The target was an NlpC/P60 domain-containing protein from Paraclostridium.

Target sequence: MDSLQTLQSNINSSKINNCNQTSNKNSAENTLVNTVKPAEKSNINTSASNDMDKAVELIESKVGNKYVWGATGPNSFDCSGLVQYVYKNALGKDIPRTSYEQSKFGKAVDKKDLQVGDLVFFDTMGKGRVSHVGMYVGNNEFVHAANEKSGIKKSKLTGYYETHYKGARRP

Starting minibinder sequence: SKALKKKLLKQLKDYRKDMNQALKNFNKRARRYERKARRDGSLSKKERKKFKRFKRAKLEEFKDYMDMLDDLERKVRAAN

Structure prediction before any mutation:
Amino acid sequence: MDSLQTLQSNINSSKINNCNQTSNKNSAENTLVNTVKPAEKSNINTSASNDMDKAVELIESKVGNKYVWGATGPNSFDCSGLVQYVYKNALGKDIPRTSYEQSKFGKAVDKKDLQVGDLVFFDTMGKGRVSHVGMYVGNNEFVHAANEKSGIKKSKLTGYYETHYKGARRP
Amino acid sequence: SKALKKKLLKQLKDYRKDMNQALKNFNKRARRYERKARRDGSLSKKERKKFKRFKRAKLEEFKDYMDMLDDLERKVRAAN
Repeated sequence: MDSLQTLQSNINSSKINNCNQTSNKNSAENTLVNTVKPAEKSNINTSASNDMDKAVELIESKVGNKYVWGATGPNSFDCSGLVQYVYKNALGKDIPRTSYEQSKFGKAVDKKDLQVGDLVFFDTMGKGRVSHVGMYVGNNEFVHAANEKSGIKKSKLTGYYETHYKGARRP
Repeated sequence: SKALKKKLLKQLKDYRKDMNQALKNFNKRARRYERKARRDGSLSKKERKKFKRFKRAKLEEFKDYMDMLDDLERKVRAAN
């Protein structure tokens, strides 16, 4: 049914890339600690409107960092680990570890009502369910840990990501 | 078109290898973290359960990814 050119695009988008050869000891320890530990309390984050600016600053500071499957920071991430890291460290807020669980957490948000900090979700594996997540940063853009080739990047909610969009949540 | 089909099948083979290695490395990291946490007493019973659920979710993600690659391979082999 699909042409070879369409399949080529799908295959290229499916690359998880070889991250194991470049892993170091620091990645092993820091990639798992945030999975189970609750957010530490911070009294310096009492202003809610300024907190979201800090979340945007933090996630954008990670653009160019590496994607590592199963990682939660501070230097390498998978998709759900990145947004979990940002919510924990910028907002003091615990969100679930996996993109599927994150897609069911907090308030559902219609695409037209997206605000900075909202989580945006995608089906990138063709299973009819959420398999990818990023954080909306305004201007129809989101930051996410895309794959090992691209790493952490800012992308637009157009093309592939518009086609595969599965909703948004406001934790 | 025949050359492209060969290229795509090789890419899928390489992706399987990479994903298998990613799972192996993840399991190694998970075991190391669990051993360290046991020595340090740093994980509660609730936290150990949460980590088990996380490991199970990553295994499901692995299986879904491998199923996706199987589907793509079938489609590539069927394409003209």

Every structure and effect on binding described here is a computed prediction, presumably a reasonable guess, and none was measured.

## Trial 1: M19L/A22G

In the binder's first helix, M19 lay against target I16 and W69, and A22 also touched W69. The double substitution was inferior by the score to the starting design, which remained the parent. The model could not place the variant with confidence. The fit around target W69 may have been disturbed, but either substitution could have been responsible.

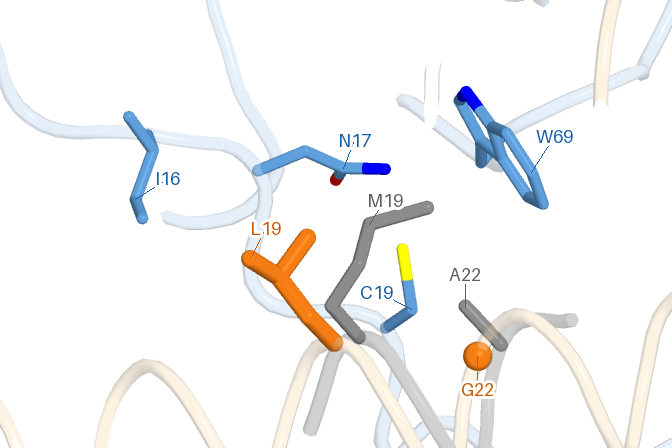
M19L/A22G near target I16 and W69, with old side chains in gray, new ones in orange and target residues in blue. Here and below, any dashes link polar atoms that lie close in one sampled model; a bond that most other predictions lack is treated as absent in the text.

## Trial 2: E61G

Binder E61, in the second helix, both rested against target W69 and hydrogen-bonded to it. With glycine there, the design was far less likely to bind, by the model. No reliable complex emerged. Glycine removed the side chain that made both interactions, and probably weakened the helix as well.

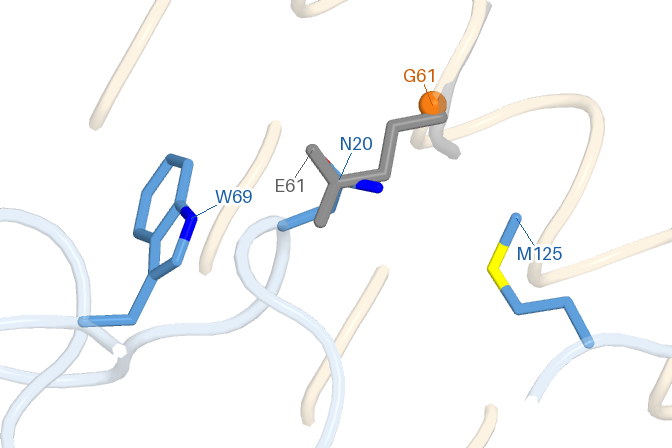
E61G beside target N20, W69 and M125.

## Trial 3: V76M

Near the end of the second helix, binder V76 touched target L7. Methionine scored about the same, so the parent was kept. The longer side chain reached target I11 as well as L7, and binder R32 picked up target K25 and E29, but these extra contacts brought no evident benefit.

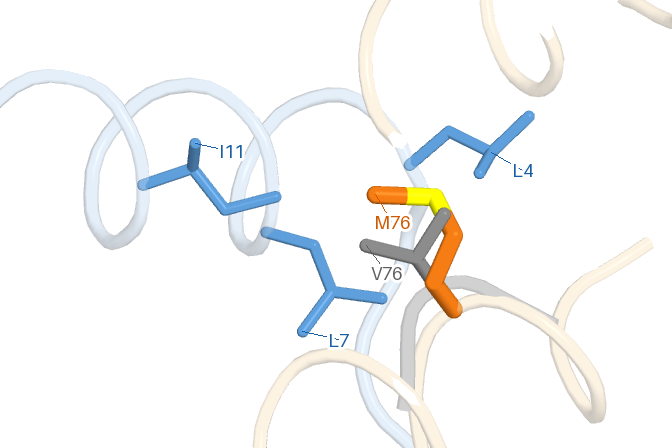
V76M with target L4, L7 and I11.

## Trial 4: D18S

Binder D18, in the first helix, sat against target N17 and N18. The serine variant was superior by the score and became the parent. Binder S18 had no stable partner, and the contacts of binder Y15 with target S14 and binder M19 with target I16 disappeared. These losses did not explain the gain; perhaps a small, neutral residue was easier to accommodate beside this target loop than a carboxylate.

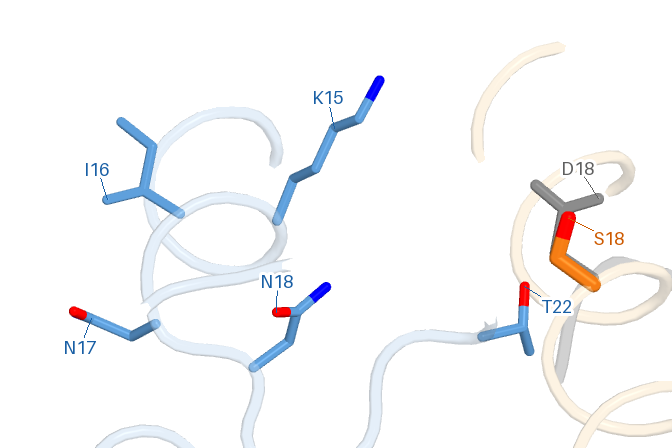
D18S beside target I16, N17 and N18.

## Trial 5: Y15Q

In the new parent, Y15 of the first helix contacted target I11 and K15. By the model, glutamine left the design about as likely to bind, and it was not adopted. Binder Q15 still touched target K15 and formed hydrogen bonds to target S14 and the backbone of I11. These polar interactions may have made up for the missing ring.

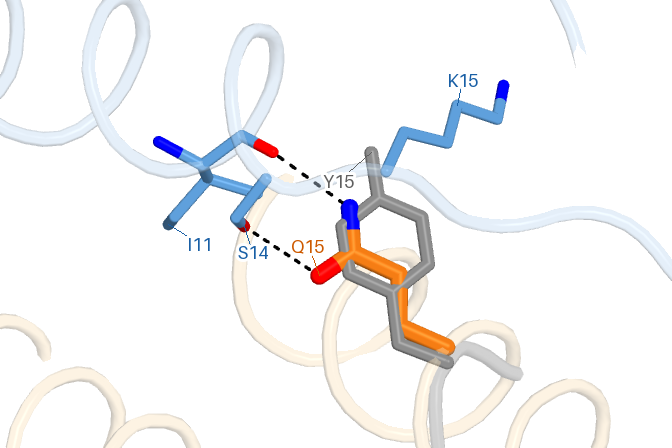
Y15Q with target I11, S14 and K15.

## Trial 6: L4E/Y33L

At opposite ends of the first helix, binder L4 met the target's own L4, and binder Y33 met target L32 and V33. The score hardly moved, and the parent stayed. Both new residues kept the same partners, while binder Q11 gained a hydrogen bond to target Q8. Both sites appeared tolerant, at least when changed together.

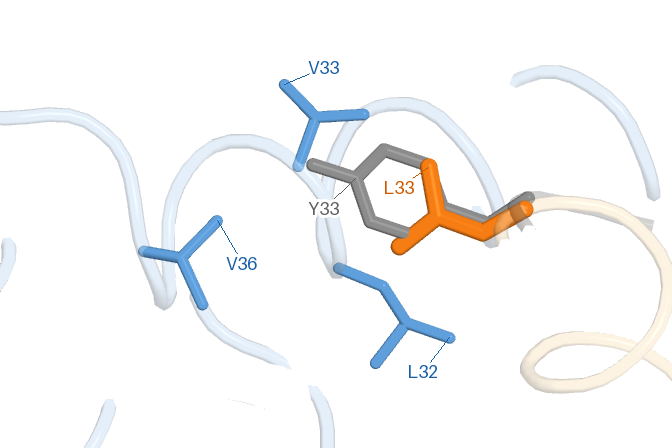
Y33L with target L32, V33 and V36.

## Trial 7: K58F

Binder K58, in the second helix, lay against target W69 and formed a salt bridge with target D78, close to the like charge of target R97. Phenylalanine was far inferior by the score. The model found no dependable binding arrangement, possibly because a bulky, nonpolar ring was a poor match for a site bordered by charged residues.

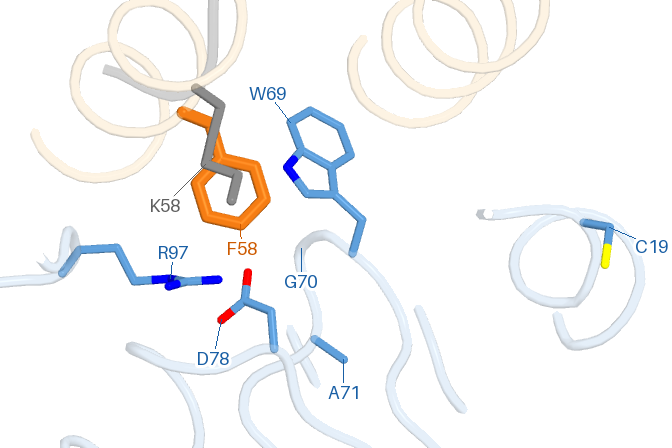
K58F among target W69, D78 and R97.

## Trial 8: A22L

The methyl group of binder A22 touched target W69, and this time the position was changed alone. The model rated the leucine variant far less likely to bind. Binder L22 reached target I16 as well as W69, but binder K5, F62 and D64 lost touch with target L4, W69 and K127, respectively. The added bulk probably crowded the tryptophan and shifted the wider interface.

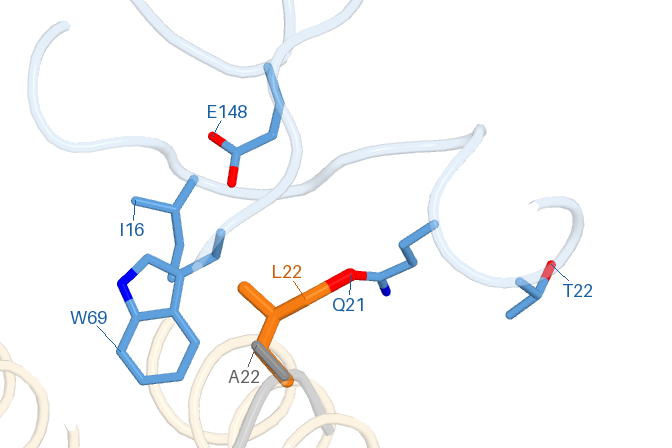
A22L near target I16, W69 and E148.

## Trial 9: L8Y/K75R

Binder L8, in the first helix, contacted target Q8 and I11, while binder K75, in the second, contacted target L7. The pair scored level with the parent and was set aside. Tyrosine added a contact with target L4, and arginine a salt bridge with target D2. Among other shifts, binder Q11 lost its hydrogen bond to target N12 and binder V76 left target L7, so gains and losses may have cancelled.

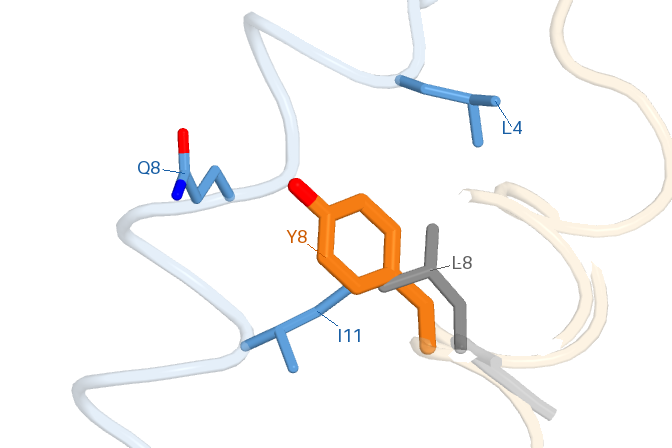
L8Y with target L4, Q8 and I11.

## Trial 10: K58V

Valine next replaced binder K58, the lysine that touched target W69 and paired with target D78. This design was far less likely to bind, by the model. Its placement on the target was uncertain. Valine is short, nonpolar and poor at forming helices, any of which could have mattered in this partly charged setting.

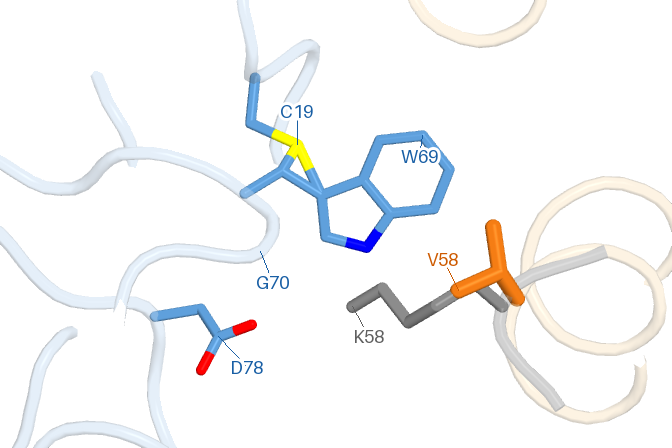
K58V near target W69, G70 and D78.

## Trial 11: K58Q

The same binder lysine, among target W69, D78 and R97, was changed to glutamine. The result was superior by the score, and K58Q joined D18S in the parent. Glutamine kept the contact with target W69, giving up both the salt bridge and the like-charge pairing. Binder S18 also gained hydrogen bonds to the backbone of target N18 and C19. Taken together, the substitutions at this position suggested that a long, polar side chain mattered more than a positive charge.

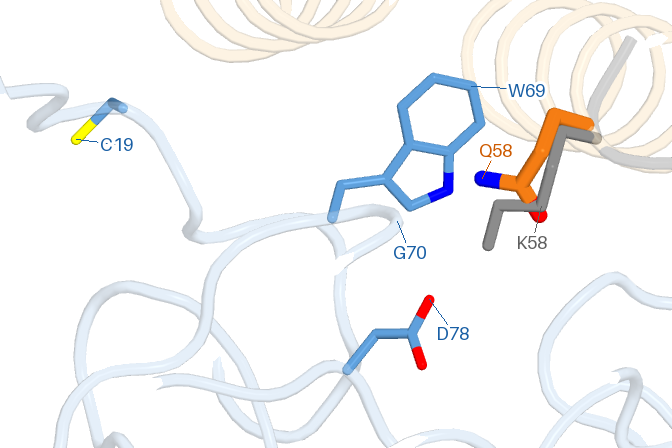
K58Q near target W69, G70 and D78.

## Trial 12: L72V

Binder L72, in the second helix, only grazed target L7 and I11. Valine made the design less likely to bind, by the model. It settled against target I11, but binder S18 lost its hydrogen bond to the backbone of target N18. That loss, or valine's weaker preference for helices, may have been the cost.

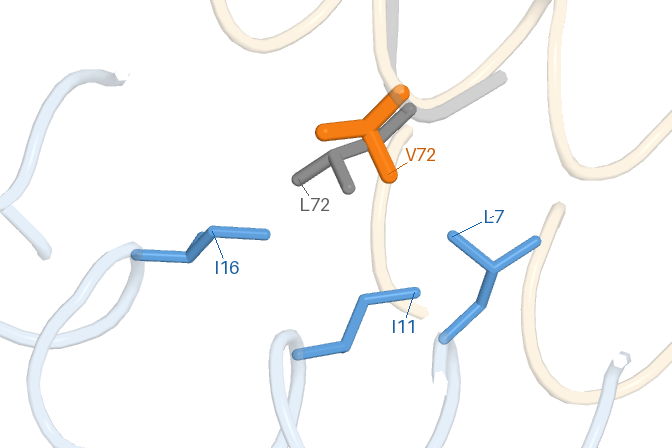
L72V with target L7, I11 and I16.

## Trial 13: L43P/Y65F

L43, in the loop between the binder's helices, brushed target V36 and K37. Binder Y65, in the second helix, lay against target I16 and M125 and hydrogen-bonded to the I16 backbone. By the score, the variant was far inferior. It gave no trustworthy complex. Phenylalanine lacked the hydrogen-bonding hydroxyl, and proline may have distorted the loop, but the two effects could not be separated.

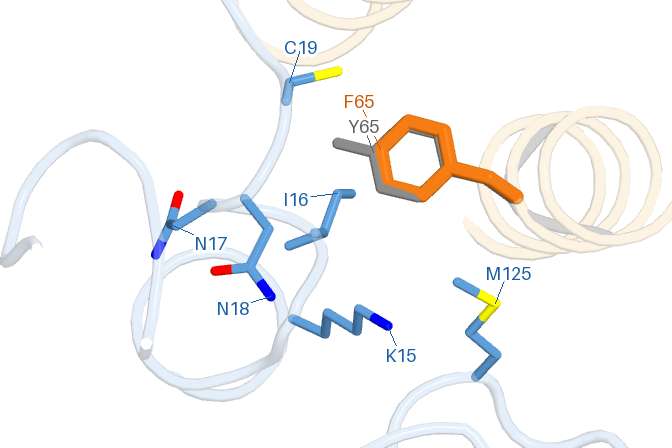
Y65F near target I16 and M125.

## Trial 14: M68F

In the second helix, binder M68 touched target M125. Phenylalanine was inferior by the score. The ring kept that contact and added target S14, but binder Y15 and Y65 shifted their interactions, and binder S18 lost its hydrogen bonds to the backbone of target N18 and C19. The rigid ring may have pushed this target loop into a less favorable position.

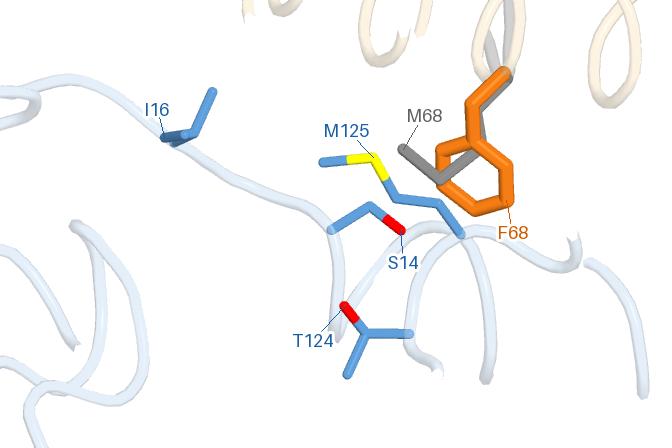
M68F with target S14, I16, T124 and M125.

## Trial 15: L12Y

Binder L12, in the first helix, rested on target I11. With tyrosine, the design was about as likely to bind, by the model, and the parent was retained. The ring still met target I11, while binder L8 left I11 and, along with binder V76, gained target L4. This patch seemed able to absorb a larger residue by rearranging.

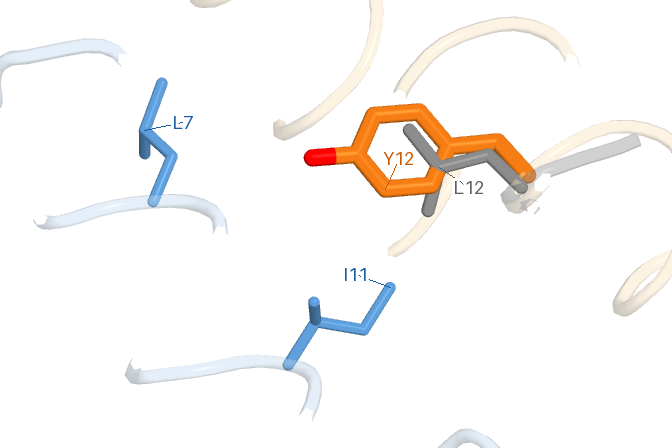
L12Y beside target L7 and I11.

## Trial 16: N25D/F62Y

Binder N25, in the first helix, had no lasting contact with the target, whereas binder F62, in the second, touched target W69. The model judged the variant more likely to bind, and both substitutions were carried forward. Binder D25 still had no steady partner and Y62 still touched target W69, so the contacts neither explained the gain nor showed which substitution produced it.

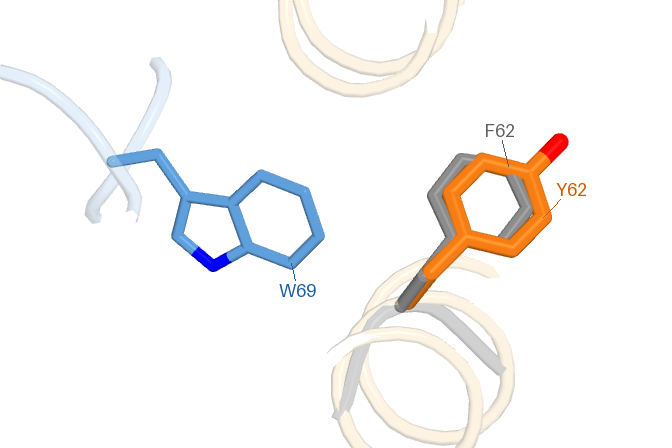
F62Y beside target W69.

## Trial 17: A22W/A57Y

Two binder alanines became aromatic residues: A22, against target W69, and A57, in the second helix and in marginal contact with target T98. The variant was far inferior to the parent by the score. The model could not settle on a complex. Crowding at position 22 would be consistent with A22L, although A57Y may also have contributed.

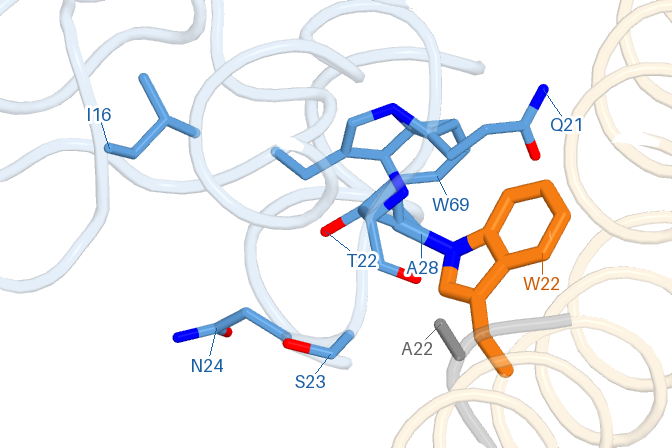
A22W near target I16, A28 and W69.

## The best design and what the predictions favored

The best design came from trial 16 and carried D18S/N25D/K58Q/F62Y. It was far superior to the starting design by the score, and its interface was predicted with confidence.

Final sequence: SKALKKKLLKQLKDYRKSMNQALKDFNKRARRYERKARRDGSLSKKERKKFKRFKRAQLEEYKDYMDMLDDLERKVRAAN

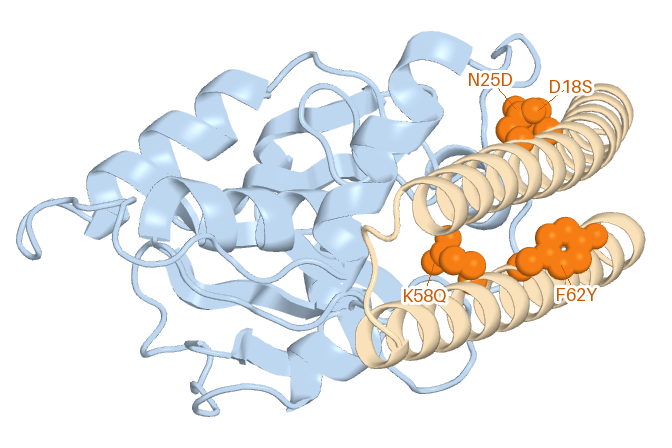
The final complex, with the target in pale blue, the binder in pale orange and the side chains that differ from the start as orange spheres.

The predictions favored a binder that closely surrounded target W69, using M19, A22, L23 and F26 from one helix and Q58, E61 and Y62 from the other. Among the residues tried, they preferred a small alanine at 22, a long, neutral, polar side chain at 58 and a hydrogen-bonding glutamate at 61. Tyrosine at 62 was favored together with aspartate at 25. Beside the target loops bearing I16 and M125, the preferred binder had a small, neutral serine at 18, a flexible methionine at 68 and tyrosine at 65, though that tyrosine was never tested alone.

Contacts with the target's helices, around L7 and I11 and around L32 and V33, were largely hydrophobic and more forgiving, although leucine was preferred to valine at binder position 72. The predictions argued most strongly against bulk at binder position 22, the nonpolar residues tried at 58, and removal of the side chain at 61.